The binder covers a compact stretch of a MerR family transcriptional regulator from Bacteroidales: a short loop and the helix that follows it, where nonpolar side chains lie among polar and charged ones. The binder itself is a helical minibinder of 90 residues. Every structure and outcome here is computed, and none is measured.

Target sequence: MQNDLIIINDYCERCDIEPDFVLMLGEGGLIDVEIIGNTGYFPASQLGELERYTHLYYDLSINIEGIDAIRHLLRRIEDLQERVRKLENELHFYTIGN

Starting binder sequence: PGEEQIREAKALIREVGESESLKEAIRRLNAAISLIAKIEDEDVLREIQGFARRVAEEKAGESPAIPRALLLVDVGLDSALERARRRAAN

The two are predicted to dock like this:
Amino acid sequence: MQNDLIIINDYCERCDIEPDFVLMLGEGGLIDVEIIGNTGYFPASQLGELERYTHLYYDLSINIEGIDAIRHLLRRIEDLQERVRKLENELHFYTIGN
Amino acid sequence: PGEEQIREAKALIREVGESESLKEAIRRLNAAISLIAKIEDEDVLREIQGFARRVAEEKAGESPAIPRALLLVDVGLDSALERARRRAAN
């Protein structure tokens, strides 16, 4: 196993959050939960996303379905930003190629 | 059935549009989007989305919390519609 995995229960205890919250995020596809034996894990690479979802849920009281909608919206923004970047690169290419 | 889902969803969306604070808008958003996530019928979802967009137009000049909550409702409806279309294609 090449990726660092974080034990859900250990993380939740340290951060004073509910393990069920992390499991619900996994069921919704918002983070990659892996169960090995009877222990739940998630990738360390997803800490940033988990911290964002934790804030939305516990501090702003947005439920899991609302967090998923926000995620879809952020993906739309990222897609638009990539389209803008491609168009800017194409314009730059034409001005240089002249 | 479908008509009851439509009636319930419309009532929740109207409540979002009548919110007077950010906290109230979020609470009402939670209720609306949870119901929408459970709906699988494409025709039902399309009717609810049409209603949600009409409410959003009516509330466009209101406190920012309302238009933002209604935007998230619309995104949730788009997501549910996409799921419904994929089921129909299979």
């Amino acid at each position: 196993m090449q990726n660092d995995l974080i034990i859900i229960n250990d993380y939740c205890e340290r951060c004073d959050i509910e393990p069920d919250f992390v499991l619900m995020l996994g069921e919704g596809g918002l983070i990659d939960v892996e169960i090995i034996g009877n222990t739940g894990y998630f990738p360390a690479s997803q800490l940033g996303e988990l911290e964002r979802y934790t804030h939305l849920y516990y501090d702003l009281s947005i439920n899991i379905e609302g967090i998923d909608a926000i995620r879809h919206l952020l993906r739309r923004i990222e897609d638009l930003q990539e389209r803008v970047r491609k168009l800017e690169n194409e314009l730059h290419f034409y001005t240089i190629g002249n | 059935p479908g008509e009851e889902q439509i009636r319930e969803a419309k009532a929740l969306i109207r409540e979002v549009g009548e919110s007077e604070s950010l906290k109230e808008a979020i609470r009402r958003l939670n209720a609306a989007i949870s119901l929408i996530a459970k709906i699988e019928d494409e025709d039902v979802l399309r009717e609810i989305q049409g209603f949600a967009r009409r409410v959003a137009e009516e509330k466009a000049g209101e406190s920012p919390a309302i238009p933002r909550a209604l935007l998230l409702v619309d995104v949730g409806l788009d997501s549910a519609l996409e799921r419904a279309r994929r089921r129909a294609a299979n």

At the start, binder helix 2 lies over the loop and the beginning of the target helix. Its I26 rests against target I62, and its N30 hydrogen bonds to the backbone of target S61 and N63. Binder I33 covers target E65 and G66, while binder S34 hydrogen bonds to target N63 and E65. On binder helix 4, L71 meets target L73, L72 meets target A69 and I70, V75 also meets A69, and D78 forms a salt bridge with target R76. Each step mutates the running best and is compared with it.

What's the likely effect of I26->M in binder helix 2? Likely a large loss in binding. Isoleucine sits against I62 in the target loop, whereas the methionine variant has no reliable placement on the target. Both side chains are nonpolar, so the trouble may lie in methionine's slender, flexible shape. The starting design remains the running best.

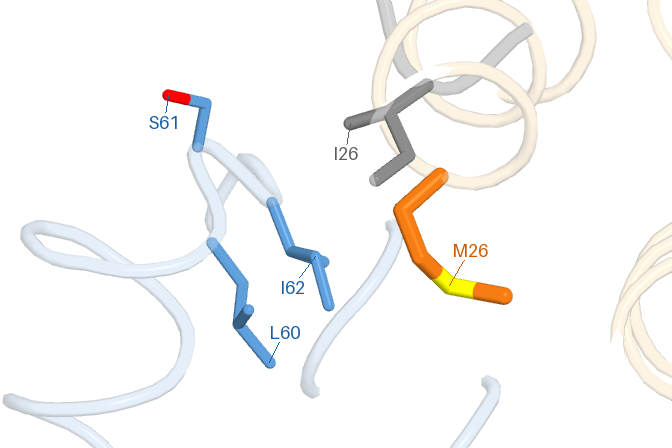
Binder I26->M beside target L60, S61 and I62, with the old side chain in gray, the new one in orange and target residues in blue. Only one of the repeated predictions is pictured each time, with dashes for its possible hydrogen bonds; only those that persist from model to model count as bonds in the text.

How would you characterise the effect of R68->F in binder helix 4? Favourable: predicted binding improves. A positive side chain gives way to an aromatic one, but neither keeps a consistent contact with the target, so the contacts do not explain the gain. R68->F is carried forward.

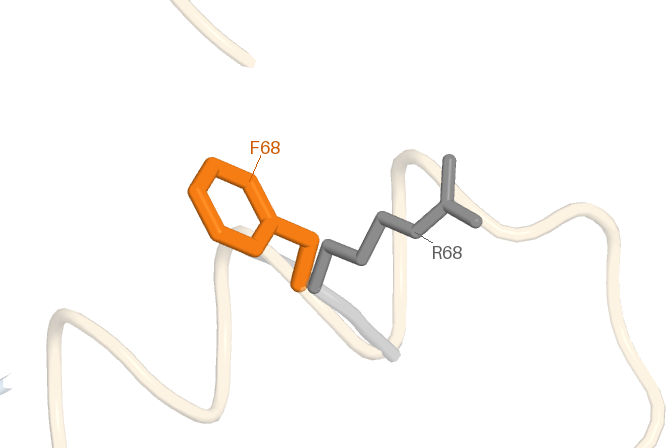
Binder R68->F, with no target residue near enough to draw.

Say we put I33->E and L72->F into the binder together. Gain, loss, or no real change? A large predicted loss. Binder I33 covers target E65 and G66, and binder L72 lies against target A69 and I70. With both replaced, the binding arrangement becomes uncertain. Glutamate may be repelled by E65, and phenylalanine may be too bulky for the leucine's place, but their effects cannot be separated. Neither is kept.

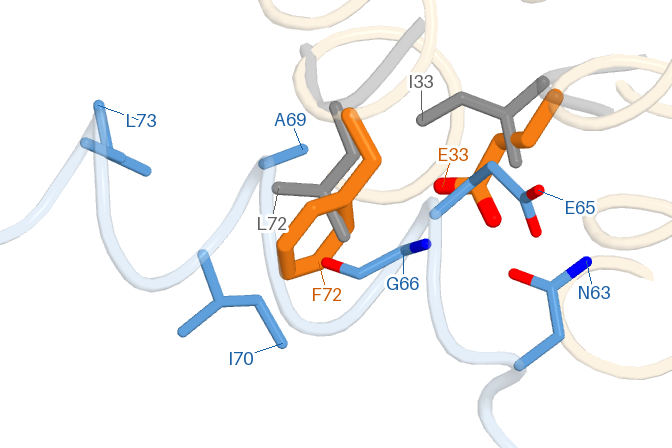
Binder I33->E and L72->F, overlaid on the earlier design's pose, with target N63, E65, G66, A69, I70 and L73.

Is R86->A in binder helix 4 affinity-enhancing, affinity-reducing or affinity-neutral? Affinity-neutral, as predicted. This position lies near the end of the binder chain, and neither arginine nor alanine engages the target in a lasting way, so there is probably little to lose. The running best keeps R86.

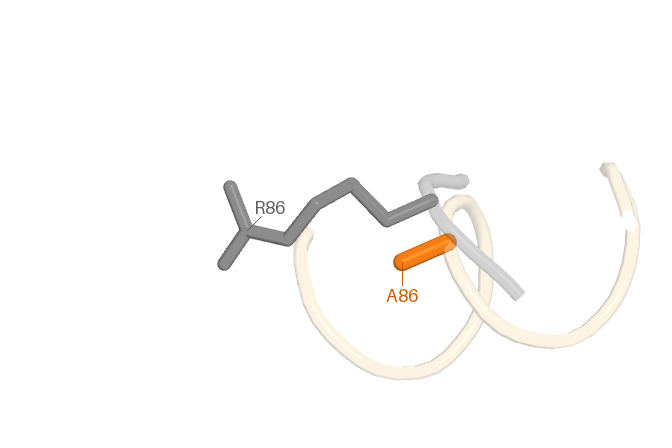
Binder R86->A, with no target residue within drawing range.

What's the likely effect of A37->L in binder helix 2? Likely a large loss in binding. Alanine only grazes target E65, and with leucine no dependable complex emerges. A branched, wholly nonpolar side chain may fit poorly beside this acidic part of the target, to which it can offer no hydrogen bond. The mutation is dropped.

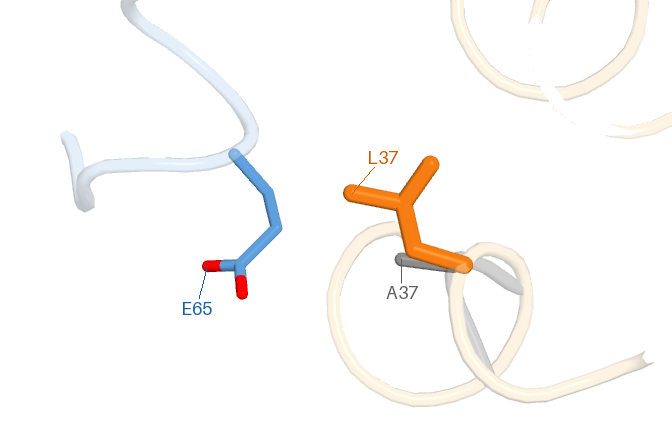
Binder A37->L, overlaid on the earlier design's pose, beside target E65.

How would you characterise L72->H in binder helix 4? Unfavourable: predicted binding suffers badly. Leucine makes nonpolar contact with target A69 and I70, while the histidine variant cannot be placed with confidence. A flat, polar ring is plausibly a poor substitute on a patch whose side chains cannot hydrogen bond to it. L72 stays.

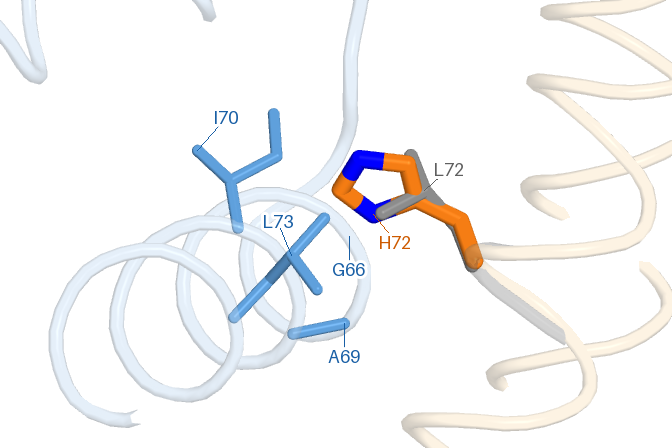
Binder L72->H, overlaid on the earlier design's pose, with target G66, A69, I70 and L73.

Say the binder receives I33->L in helix 2 and P67->D in helix 4. Gain, loss, or no real change? A predicted gain. Leucine retains isoleucine's contact with target E65 but not with G66, and binder S34 loses its hydrogen bond to E65. Binder position 67 has no persistent target contact before or after, so the contacts offer no clear reason for the gain. Leucine generally suits a helix better than isoleucine, and replacing proline may also help the fold, but neither mutation can take the credit alone. Both join the running best.

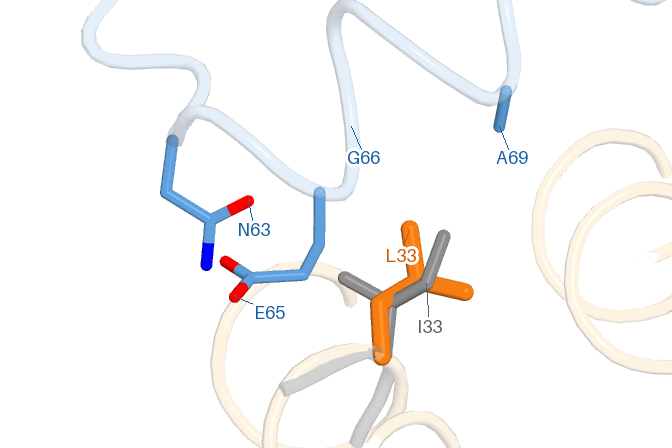
Binder I33->L with target N63, E65, G66 and A69.

Does A11->R in binder helix 1 enhance affinity, reduce it or leave it alone? It leaves predicted affinity about the same. The position is outside the two helices that face the target, and even the long arginine, like the alanine before it, finds no regular partner there. A11 is retained.

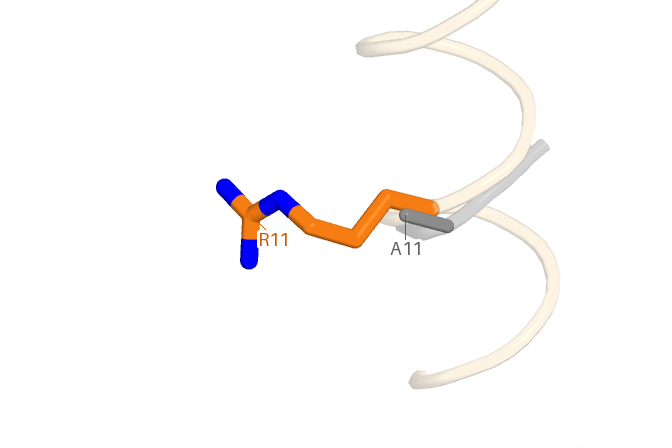
Binder A11->R, with no target residue close enough to show.

What's the likely effect of G76->P in binder helix 4? Likely a large loss in binding. Glycine and proline both just brush target A69, so the contacts do not account for the drop. The backbone is a more plausible cause: proline lacks the amide hydrogen used in helical hydrogen bonding and may distort a helix that carries much of the interface. G76 stays.

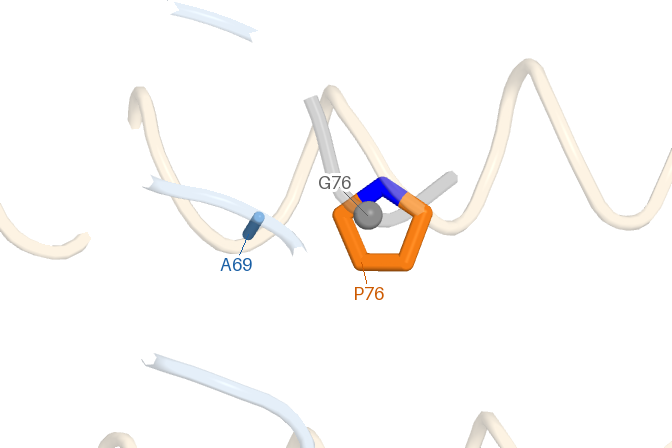
Binder G76->P beside target A69.

How would you characterise A37->Y in binder helix 2? Favourable: predicted binding improves. Where alanine hardly reaches target E65, tyrosine lies against both E65 and D68 of the target and hydrogen bonds to D68. Leucine fares badly here in an earlier design, so added bulk alone seems an unlikely explanation. A flat ring tipped with a hydroxyl may suit this acidic surface because it can both cover the side chains and donate a hydrogen bond. A37->Y is carried forward.

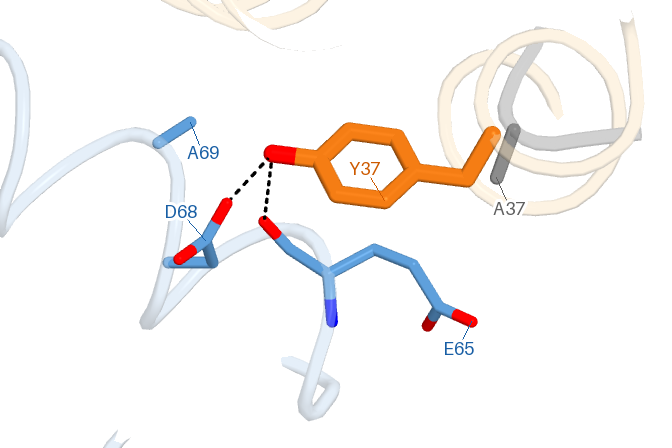
Binder A37->Y with target E65, D68 and A69.

Say we put S34->Y into binder helix 2. Gain, loss, or no real change? No real change is predicted. Serine hydrogen bonds to target N63, whereas tyrosine only skims target N63 and E65. The serine's bond therefore seems dispensable, and the site appears to have room for a ring without rewarding it. The running best keeps S34.

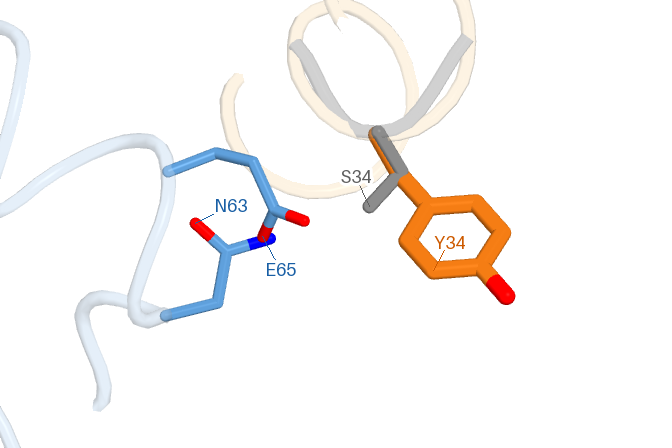
Binder S34->Y beside target N63 and E65.

Is the binder pair I26->S and S79->H affinity-enhancing, affinity-reducing or affinity-neutral? Strongly affinity-reducing, by prediction. At binder position 26, nonpolar contact with target I62 is traded for a hydrogen bond to the backbone of target S61. On helix 4, S79 hydrogen bonds to target D68 in the running best, while histidine instead bonds to and leans on target H72. Uncovering I62 is a plausible cost, although losing the bond to D68 could also matter. Neither mutation is kept.

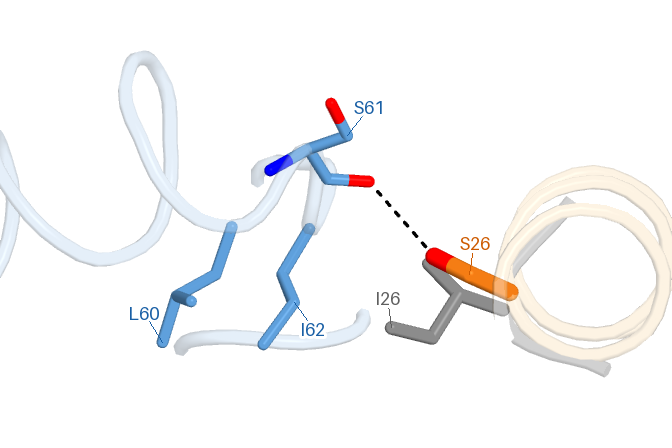
Binder I26->S with target L60, S61 and I62.

What's the likely effect of L72->Y with D78->Q, both in binder helix 4? Likely a large loss in binding. The original residues supply contact with target A69 and I70 and the salt bridge to target R76, and the variant has no trustworthy bound position. Glutamine removes a charge, and tyrosine brings a large ring to a small nonpolar patch. The histidine result casts suspicion on position 72, though this step does not isolate it. Both mutations are dropped.

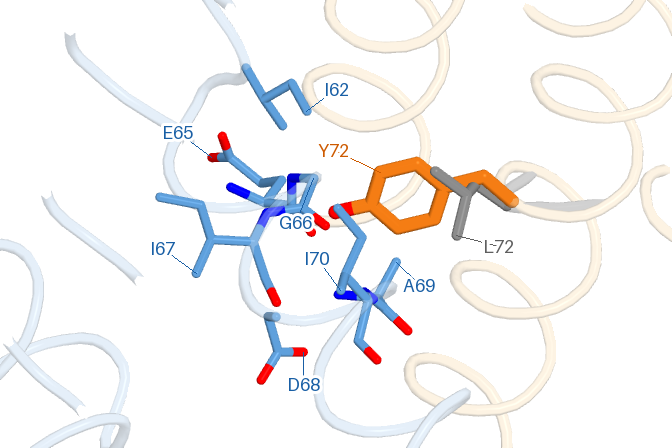
Binder L72->Y, overlaid on the earlier design's pose, with target residues including I62, G66, A69 and I70.

How would you characterise L33->F in binder helix 2? Unfavourable: predicted binding suffers greatly. Leucine rests on target E65, and phenylalanine spreads across target E65, G66 and A69. Touching more of the target need not mean fitting it better. The rigid ring may crowd the start of the target helix and keep neighbouring binder residues from seating well. L33 stays.

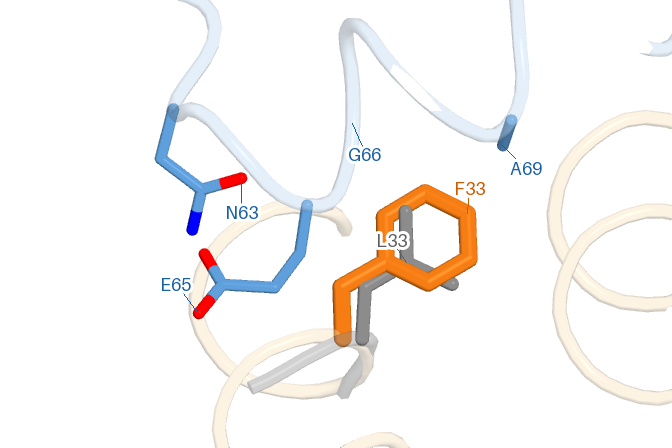
Binder L33->F with target N63, E65, G66 and A69.

Say binder helix 4 receives L71->V and D78->A. Gain, loss, or no real change? No real change in predicted binding. Valine still reaches target L73, as leucine does, while alanine gives up the salt bridge to target R76. That bridge appears inessential, perhaps because water competes for charges at the rim of an interface, although the two mutations could also offset each other. The running best is unchanged.

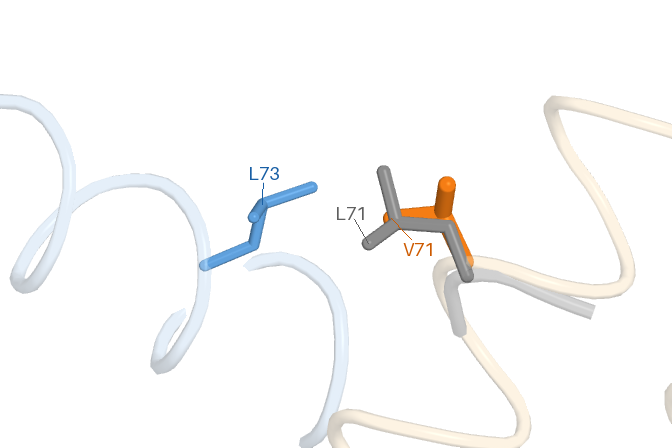
Binder L71->V beside target L73.

Do V75->L and G76->V in binder helix 4 enhance affinity, reduce it or leave it alone? They sharply reduce predicted affinity. In the running best, V75 nestles among target A69, H72 and L73, and G76 lies just within reach of A69. With both enlarged, no convincing complex is found. The two helices probably approach too closely here for the extra bulk, but either mutation could be responsible. Neither is kept.

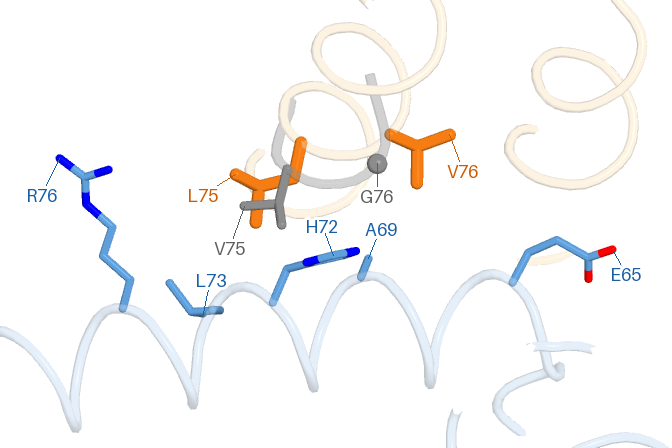
Binder V75->L and G76->V with target E65, A69, H72, L73 and R76.

What's the likely effect of I26->F with S79->R in the binder? Likely no real change. Phenylalanine preserves the contact with target I62 and adds target L60. Arginine replaces serine's hydrogen bond to target D68 with a salt bridge and lies against target H72, but it also comes close to the like charge of target R71. Attraction and repulsion may roughly cancel. The result also suggests that size alone is not methionine's problem at binder position 26. I26 and S79 stay.

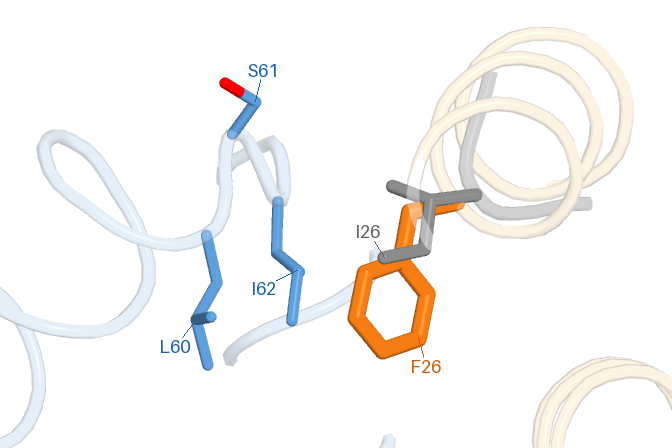
Binder I26->F with target L60, S61 and I62.

How would you characterise L72->D with S79->L in binder helix 4? Unfavourable: predicted binding suffers heavily. Aspartate hydrogen bonds to the backbone of target I70 but loses leucine's nonpolar contact with A69 and I70, and binder F68 now settles against I70. At binder position 79, leucine touches target D68 and H72 without serine's hydrogen bond. A charge on the nonpolar patch is a likely cost, in line with the other replacements of L72, though S79->L may contribute. Both are dropped.

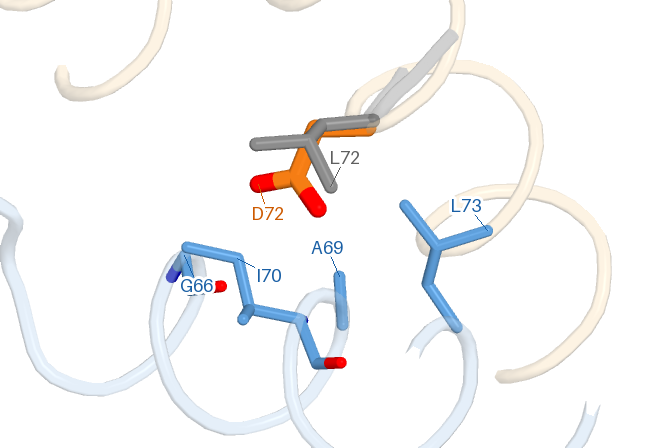
Binder L72->D with target G66, A69, I70 and L73.

The best design overall is the one formed at the A37->Y step, carrying I33->L, A37->Y, P67->D and R68->F. Its predicted binding is far better than that of the start, and its interface is modelled with confidence.

Final binder sequence: PGEEQIREAKALIREVGESESLKEAIRRLNAALSLIYKIEDEDVLREIQGFARRVAEEKAGESPAIDFALLLVDVGLDSALERARRRAAN

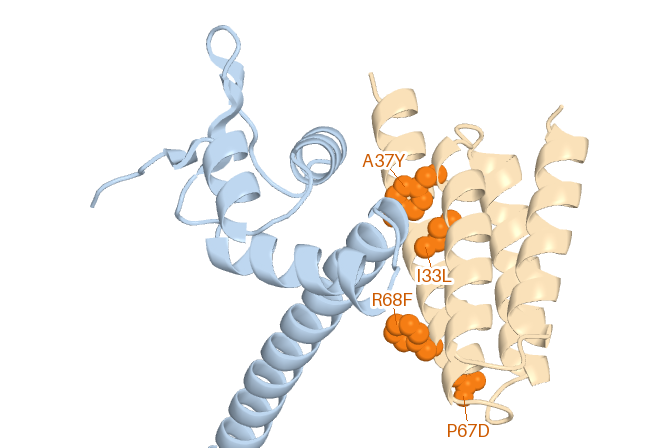
The whole final complex, with the target in pale blue, the binder in pale orange and side chains that differ from the start as orange spheres.

Against this target, the predictions favour a binder whose helix 4 lays closely fitting aliphatic side chains on target A69, I70 and L73. Leucine at binder position 72 is the clearest preference, since every variant with a ring or a charge there does far worse, although only histidine is tested alone. Valine at 75 and glycine at 76 are favoured over a bulkier pair, while position 71 appears to accept leucine or valine.

On binder helix 2, the predictions favour isoleucine, or possibly phenylalanine, at 26 against target I62, leucine at 33 against target E65, and tyrosine at 37 to cover target E65 and hydrogen bond to D68. Binder N30 holds the backbone of the target loop in both the starting and final models, but no step tests it. F68 and D67 belong to the favoured binder without steadily touching the target, and the polar contacts of binder S34 and D78 seem optional. Serine at 79 bonds to target D68, and its replacements are never tested alone. The choices to avoid, by prediction, are methionine and probably serine at 26, phenylalanine and possibly glutamate at 33, leucine at 37, rings or charges at 72, proline at 76, and added bulk across 75 and 76.